# Working through a nanobody design for the toxin RelG

The starting design is a 126-residue nanobody directed at the toxin RelG, and modelling finds no dependable way to seat it on that target. Every structure and every change in binding described here comes from prediction rather than measurement.

Target sequence: MVWTIEFQEKPLKQLEKLGKTNATRIVSFLTDRIAMDGNPRRTGQALQGSELGNYWRYRVGDYRILCDIQDNKLVVLVIEIGHRKEVYR

Starting nanobody: QVQLQESGGGLVQAGGSLRLSCAASERTLENYTVGWFRQGPGKEREFAAAILWVVGILYYADSVKGRFTISRDNDKNTVYLQMNSLKPDDTAVYYCAATSKGRILTPQQYRNFDYWGQGTQVTVSS

This is the structural model for those sequences.
């Protein structure tokens, strides 16, 4: 079972502002490790208070990738990309 | 509103090479994920190669890895598929496909592409 990765506009713009190395790492993680794996919840962690586990966060280097896992569409929707240092703000 | 045109297909002997081109009109391909798919006789359309809009990340089907190379020339608004060491099993109609940069797709799935060319025939003889 292969999932589709989609980006909302904000995280897409965030991705475009990253350098090639970081953007490639994040994209390759999402496509190779998440979309192609068949279980988007195999890695990462549910967000606090997400008892249904639809909102999921992955770590890729210094970045955290917030996603909405849409099981009925087989879509992992990226809703935010955050840098580790910016999480405390 | 992206019109794609493939070229470079033809007849070639096994072991030979061809280079396919995918050119767009009206819009630059620089900001699109572009993929090549192929459909052999009596088969379903299958993934061959893709180049993502983000930083030029490349994907290949296992059946073509090491033999095919996808590349992008933004100055010519063209994506290429260099096909080396061709085998009779590579015989197919080759389609160029594209989708906008607002989305990172699983490029192995043809249903994730919005725009398609009309295809170019590649025939590899024994």
């Amino acid at each position: 079972m292969v999932w589709t990765i989609e980006f909302q506009e904000k995280p897409l713009k965030q991705l475009e502002k990253l350098g090639k190395t970081n953007a490639t790492r994040i994209v390759s993680f999402l496509t190779d490790r998440i979309a192609m794996d068949g279980n988007p919840r195999r890695t990462g962690q549910a967000l606090q208070g997400s008892e249904l586990g639809n909102y999921w966060r992955y770590r890729v280097g210094d970045y955290r990738i917030l996603c909405d896992i849409q099981d009925n569409k087989l879509v992992v929707l990226v809703i935010e990309i955050g840098h580790r240092k910016e999480v405390y703000r | 509103q992206v019109q794609l045109q493939e070229s470079g297909g033809g007849l070639v002997q096994a072991g030979g090479s061809l280079r396919l081109s995918c050119a767009a009109s009206e819009r630059t391909l620089e900001n699109y994920t572009v993929g090549w798919f192929r459909q052999g006789p009596g088969k379903e359309r299958e993934f061959a190669a893709a180049i993502l809009w983000v930083v030029g990340i490349l994907y290949y089907a296992d059946s073509v890895k090491g033999r095919f190379t996808i590349s992008r020339d933004n100055d010519k608004n063209t994506v290429y598929l260099q096909m080396n060491s061709l085998k009779p099993d590579d015989t197919a109609v080759y389609y160029c496909a594209a989708t906008s940069k607002g989305r990172i797709l699983t490029p192995q799935q043809y249903r994730n592409f919005d725009y398609w060319g009309q295809g170019t025939q590649v025939t590899v003889s024994s």

Residues are numbered sequentially along each chain, without an antibody numbering scheme. All substitutions are in the nanobody, and each trial is built on and compared with the current lead, the best design up to that point.

## 1. Arg103Leu + Ile104Tyr

Does the Arg103Leu + Ile104Tyr variant show enhanced predicted affinity over the starting design? No, it is diminished. The pair removes a positive charge from CDR3 and adds an aromatic ring. Neither design settles on the target, so contacts cannot explain the decline.

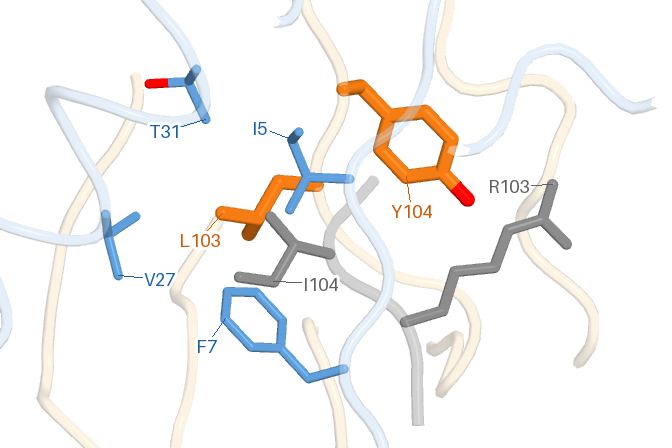
Arg103Leu + Ile104Tyr near target Ile5, Phe7, Val27 and Thr31, with the old binder laid onto the new pose (old side chains gray, new orange, target residues blue). Throughout, dashed lines are the polar contacts of just the one model drawn; the discussion ignores those that don't recur across predictions.

## 2. Val54Tyr + Asn112Glu

How does Val54Tyr + Asn112Glu alter the modelled interaction? It leaves it essentially unaltered. With a ring added to CDR2 and a negative charge to CDR3, the nanobody's placement remains uncertain.

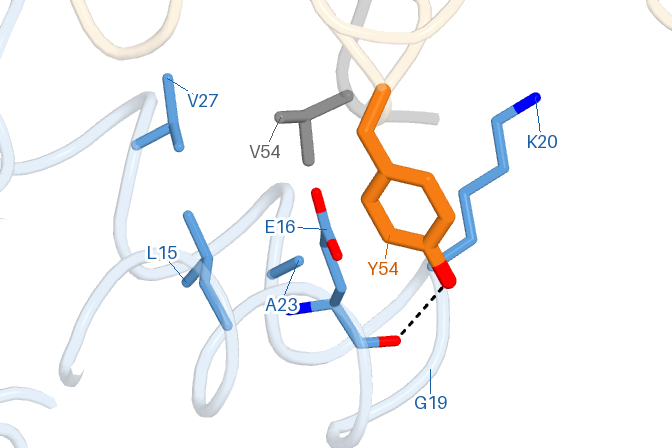
Val54Tyr with target Leu15, Glu16, Lys20 and Ala23.

## 3. Tyr59Leu

Is Tyr59Leu deleterious to predicted binding? No, it is neutral. This CDR2 position trades its ring and hydroxyl for a smaller aliphatic group, and no reliable interface emerges.

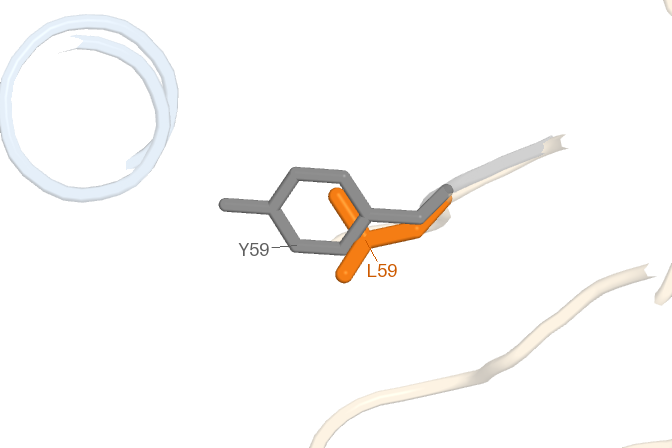
Tyr59Leu, with the old binder laid onto the new pose and no target residue close enough to draw.

## 4. Val55Tyr + Thr106Leu

Would Val55Tyr + Thr106Leu make a stronger or weaker predicted binder? Neither; it is comparable. Both side chains grow, one in CDR2 and one in CDR3, but the extra bulk does not anchor the nanobody.

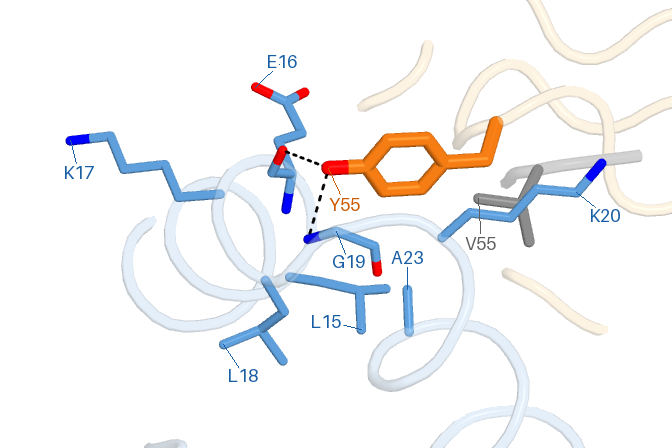
Val55Tyr with target Leu15, Glu16, Lys20 and Ala23.

## 5. Ile57Tyr + Leu105Phe

What would you anticipate from Ile57Tyr + Leu105Phe? Essentially no change in computed binding. Aromatic rings replace aliphatic side chains in CDR2 and CDR3, and the pose stays unresolved.

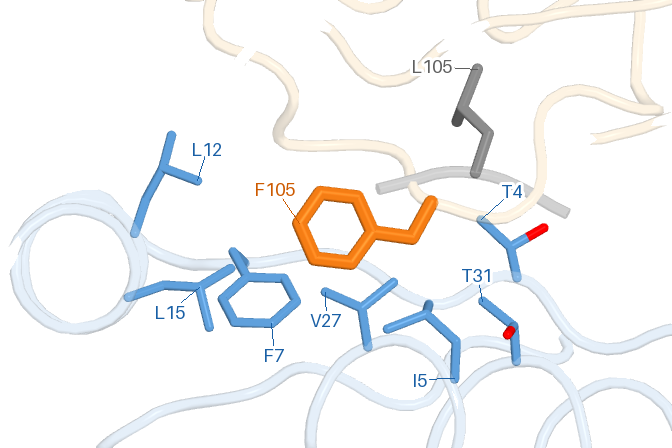
Leu105Phe with target Ile5, Phe7, Leu12 and Val27.

## 6. Ile104Leu

Does Ile104Leu enhance predicted affinity over the current lead? No, it is comparable. Leucine keeps the size and hydrophobicity of this CDR3 residue and only moves its branch point. There are still no trustworthy contacts to compare.

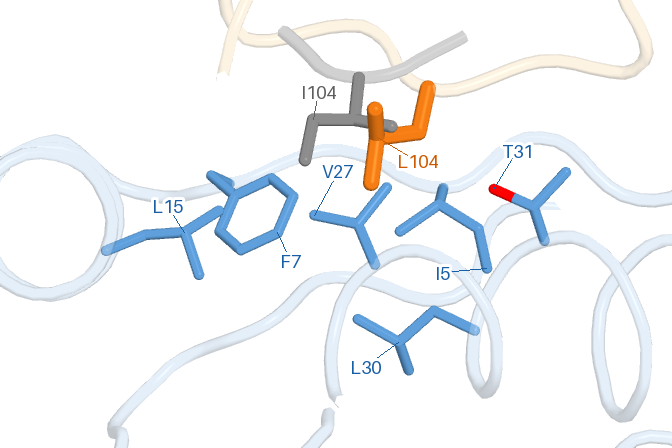
Ile104Leu with target Ile5, Phe7, Val27 and Leu30.

## 7. Ile104Trp

How does Ile104Trp alter the modelled interaction? It diminishes it. Both trials with a ring at 104 have now fared worse, while leucine is tolerated. That suggests a limit on size, though without a settled pose the inference is tentative.

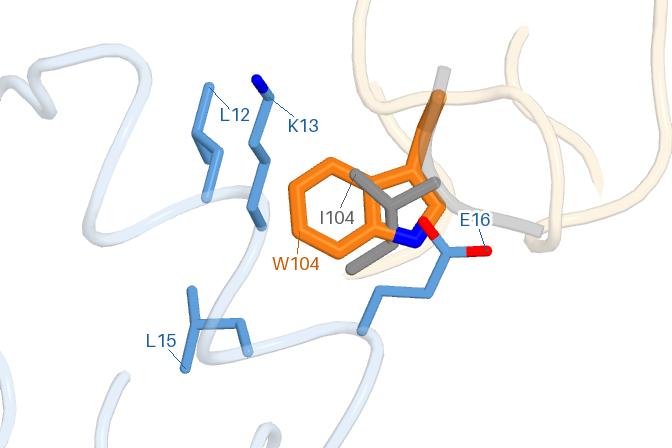
Ile104Trp with target Leu12, Lys13, Leu15 and Glu16, the old binder laid onto the new pose.

## 8. Gly102Tyr

Is Gly102Tyr deleterious to predicted binding? No; it is advantageous, and the nanobody now takes up a defined position. In CDR3, Tyr102 forms a backbone-to-backbone hydrogen bond with the target's strand residue Phe7. It also hydrogen-bonds to Glu9 and rests against Glu9 and Leu12 on the adjoining helix.

Glycine is flexible and has no side chain to bury, so tyrosine plausibly both steadies the loop and gives it a grip. This variant becomes the current lead.

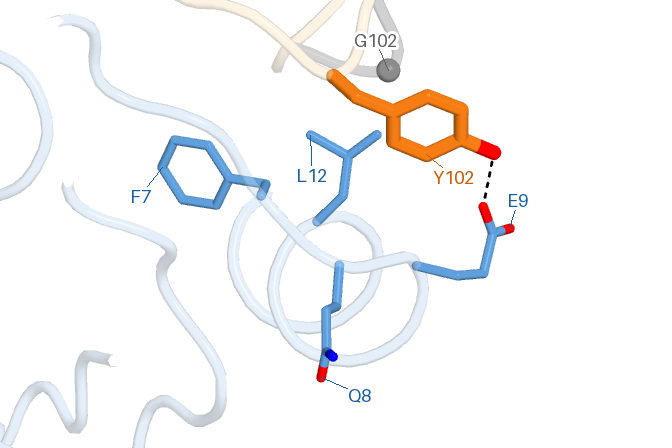
Gly102Tyr with target Phe7, Gln8, Glu9 and Leu12.

## 9. Tyr59Trp

Would Tyr59Trp give a stronger or weaker predicted binder? Stronger. In CDR2, Tyr59 only grazes the target's Val27, whereas Trp59 lies against Thr31, a turn further along the same helix. The larger ring system probably spans a gap that tyrosine leaves open. Trp59 is carried forward.

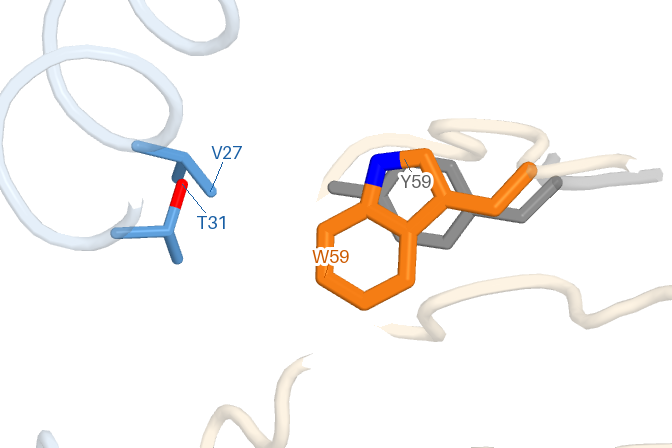
Tyr59Trp with target Val27 and Thr31.

## 10. Gln108Tyr

If you tried Gln108Tyr, what would you expect? A decline in predicted binding. This CDR3 residue touches the target's Met36 both before and after. Aromatic rings often suit methionine, but this one finds no new partner, and the contacts do not explain the loss.

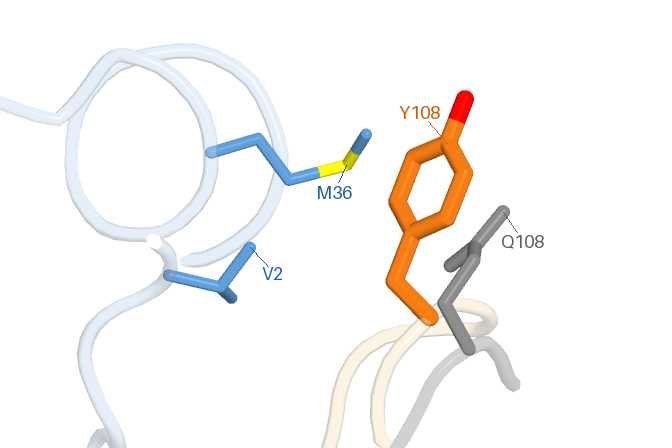
Gln108Tyr with target Val2 and Met36.

## 11. Ile104Arg

Does Ile104Arg show enhanced predicted affinity over the current lead? No, it is sharply diminished. Ile104 pairs its backbone with the target's Ile5 and sets its side chain against Ile5 and Phe7. With arginine, the defined pose disappears.

A long, charged side chain is likely a poor match for this hydrophobic patch. Together with the earlier leucine and aromatic variants, this points to a moderately sized aliphatic residue at 104.

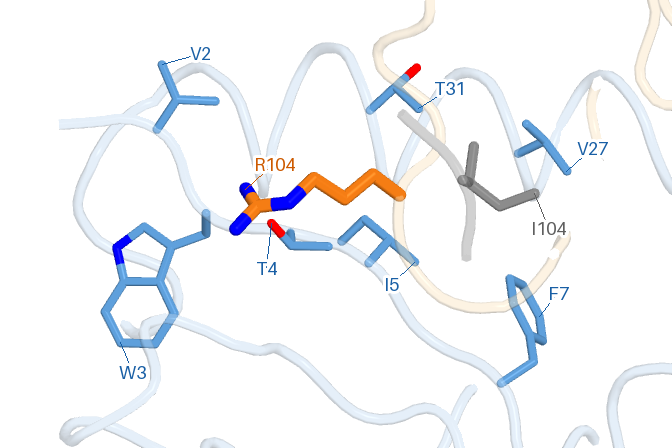
Ile104Arg with target Ile5, Phe7, Val27 and Thr31, the variant laid onto the earlier design's pose.

## 12. Pro107Asn + Gln109Glu

How does Pro107Asn + Gln109Glu alter the modelled interaction? It diminishes it greatly, and the nanobody again loses its footing. In the current lead's CDR3, Pro107 makes no lasting target contact. Gln109 leans on the target's Val2 and hydrogen-bonds to Thr4 and the backbone of Trp3.

Glutamate lacks glutamine's hydrogen-bond donor, and losing proline may loosen the loop. This trial cannot separate the two effects.

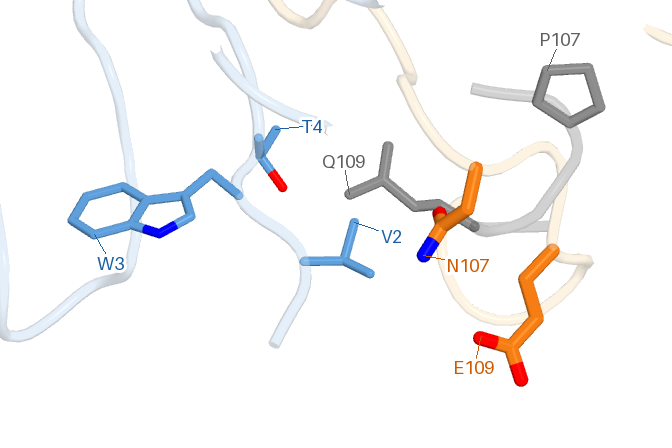
Pro107Asn + Gln109Glu with target Val2, Trp3 and Thr4.

## 13. Val54Ile + Thr99Val

Is Val54Ile + Thr99Val deleterious to predicted binding? No; it is advantageous. In CDR2, Val54 touches the target's Leu12 and Leu15, while Ile54 keeps only Leu12. Position 99 in CDR3 has no steady target contact with either residue, and the nanobody's Trp59 loses its contact with Thr31.

The contacts therefore do not account for the gain. A snugger fit on Leu12 or better packing within the nanobody is possible, but neither substitution can be credited alone. Both join the current lead.

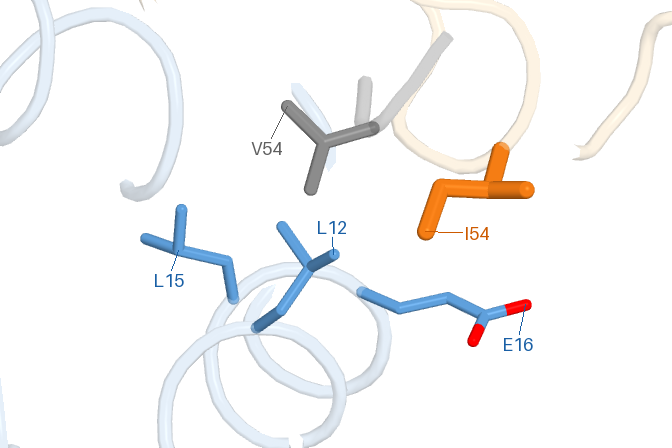
Val54Ile with target Leu12, Leu15 and Glu16.

## 14. Thr106Pro

Would Thr106Pro make a stronger or weaker predicted binder? Weaker. Either residue meets the target's Thr31 and Met36, but the surrounding CDR3 shifts. The nanobody's Ile104 gives up its packing against Ile5 and gains Val27, Leu105 replaces Arg103 against Thr4, and Gln109 no longer leans on Val2.

Proline's constrained backbone may pull the loop out of its fit along the target's strand.

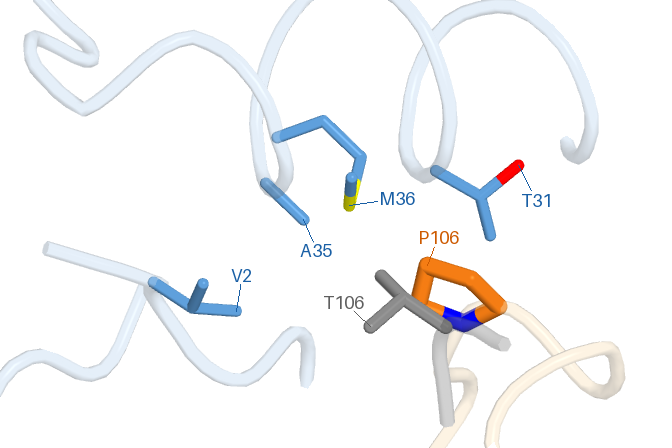
Thr106Pro with target Val2, Thr31, Ala35 and Met36.

## 15. Pro107Asn

What would you anticipate from Pro107Asn alone? A steep decline in predicted binding. Neither residue holds a contact with the target, yet CDR2 rearranges: Trp53 gains target Leu12 and Glu16, Ile54 gains Leu15, and Ile57 loses Ala23.

Pro107 probably works indirectly, by holding CDR3 in shape. Its loss could also be enough to explain trial 12, which leaves the cost of Gln109Glu unknown.

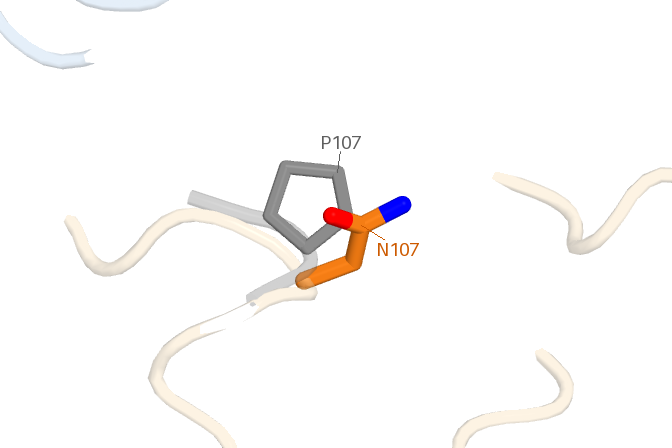
Pro107Asn, with no target residue close enough to draw.

## 16. Ile57Leu

Does Ile57Leu enhance predicted affinity over the current lead? No, it is diminished. From CDR2, Ile57 covers Ala23, Thr24 and Val27 on a target helix. Leu57 keeps Ala23 and Thr24 but misses Val27. Since the two side chains are isomers, shape seems to matter here as well as hydrophobicity.

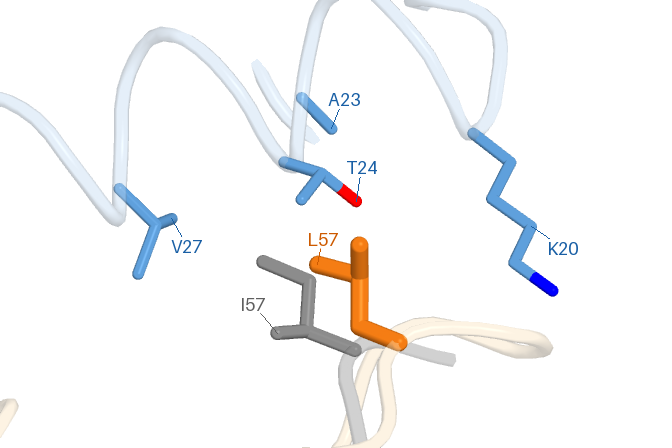
Ile57Leu with target Ala23, Thr24 and Val27.

## 17. Val55Thr

How does Val55Thr alter the modelled interaction? It diminishes it substantially. Val55 in CDR2 nestles against the target's Leu15 and Glu16, while Thr55 leaves both for Ala23. Elsewhere, the nanobody's Trp59 regains Thr31, and Ile104 trades its packing against Ile5 for Val27.

Threonine is shaped much like valine but has a hydroxyl in place of a methyl. Burying that polar group beside Leu15 is probably costly.

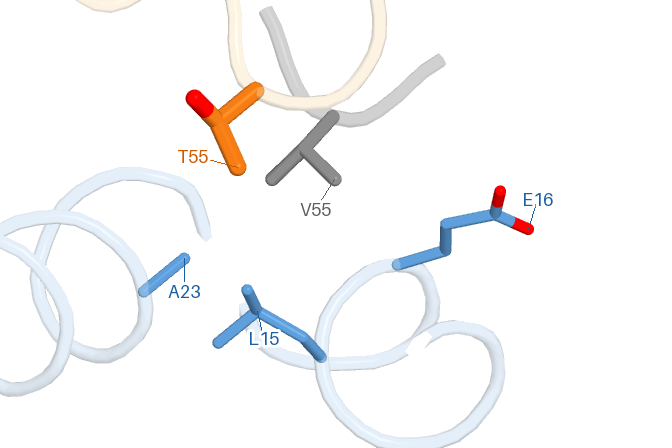
Val55Thr with target Leu15, Glu16 and Ala23.

## 18. Ile57Tyr + Tyr102Glu

Is Ile57Tyr + Tyr102Glu deleterious to predicted binding? Yes, severely. Tyr57 keeps target Thr24 and Val27 but exchanges Ala23 for Ser28. Glu102 preserves the backbone bond to Phe7, yet loses tyrosine's hydrogen bond to Glu9 and its packing against Gln8, Glu9 and Leu12. The nanobody's Arg103 also stops packing against Thr4.

A new salt bridge from Lys101 to target Glu16 and the return of Trp59 to Thr31 do not compensate. Replacing a well-seated ring with a negative charge near Glu9 is a plausible cause, but the substitution at 57 may share the blame.

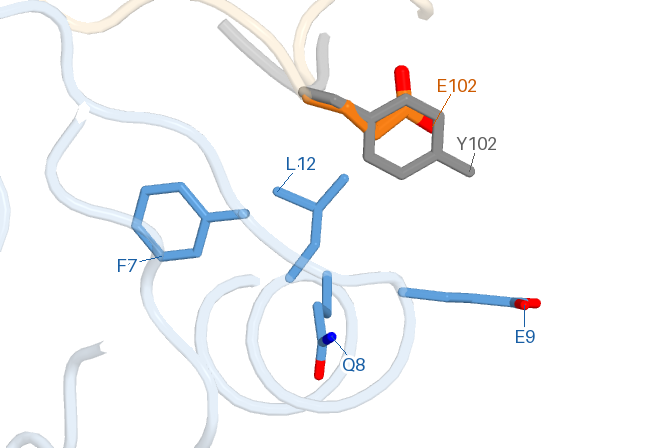
Tyr102Glu with target Phe7, Gln8, Glu9 and Leu12.

## What RelG wants from a binder

The best design overall comes from trial 13 and carries Val54Ile + Tyr59Trp + Thr99Val + Gly102Tyr. It is predicted to bind far better than the start, with moderate confidence in its interface.

Final nanobody: QVQLQESGGGLVQAGGSLRLSCAASERTLENYTVGWFRQGPGKEREFAAAILWIVGILWYADSVKGRFTISRDNDKNTVYLQMNSLKPDDTAVYYCAAVSKYRILTPQQYRNFDYWGQGTQVTVSS

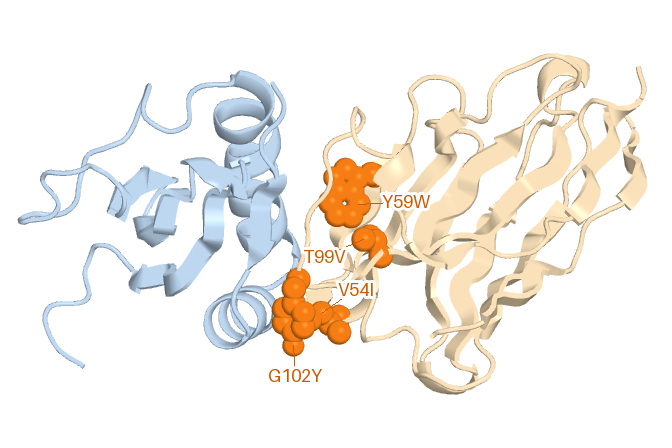
The whole final complex, with the target pale blue, the binder pale orange and side chains that differ from the start as orange spheres.

The predictions favor a CDR3 that runs along the target's N-terminal strand, with backbone hydrogen bonds from 102 to Phe7 and from 104 to Ile5. They prefer tyrosine at 102, reaching Glu9 and Leu12, and a medium aliphatic residue such as isoleucine at 104. Around these, Lys101 rests on target Leu12, Arg103 forms a salt bridge with Glu6, Thr106 meets Thr31 and Met36, and Gln109 hydrogen-bonds to Trp3 and Thr4. Pro107 appears to support the loop without steadily touching the target.

Against the target's helices, the predictions favor branched hydrophobic side chains in CDR2: Ile54 on Leu12, Val55 on Leu15 and Glu16, and Ile57 across Ala23, Thr24 and Val27. Trp59 helps when introduced, although its Thr31 contact does not persist.

They disfavor arginine or a large ring at 104, threonine at 55, leucine at 57, proline at 106, asparagine at 107 and tyrosine at 108. Glutamate at 102 or 109 is also suspect, though each appears only alongside another substitution.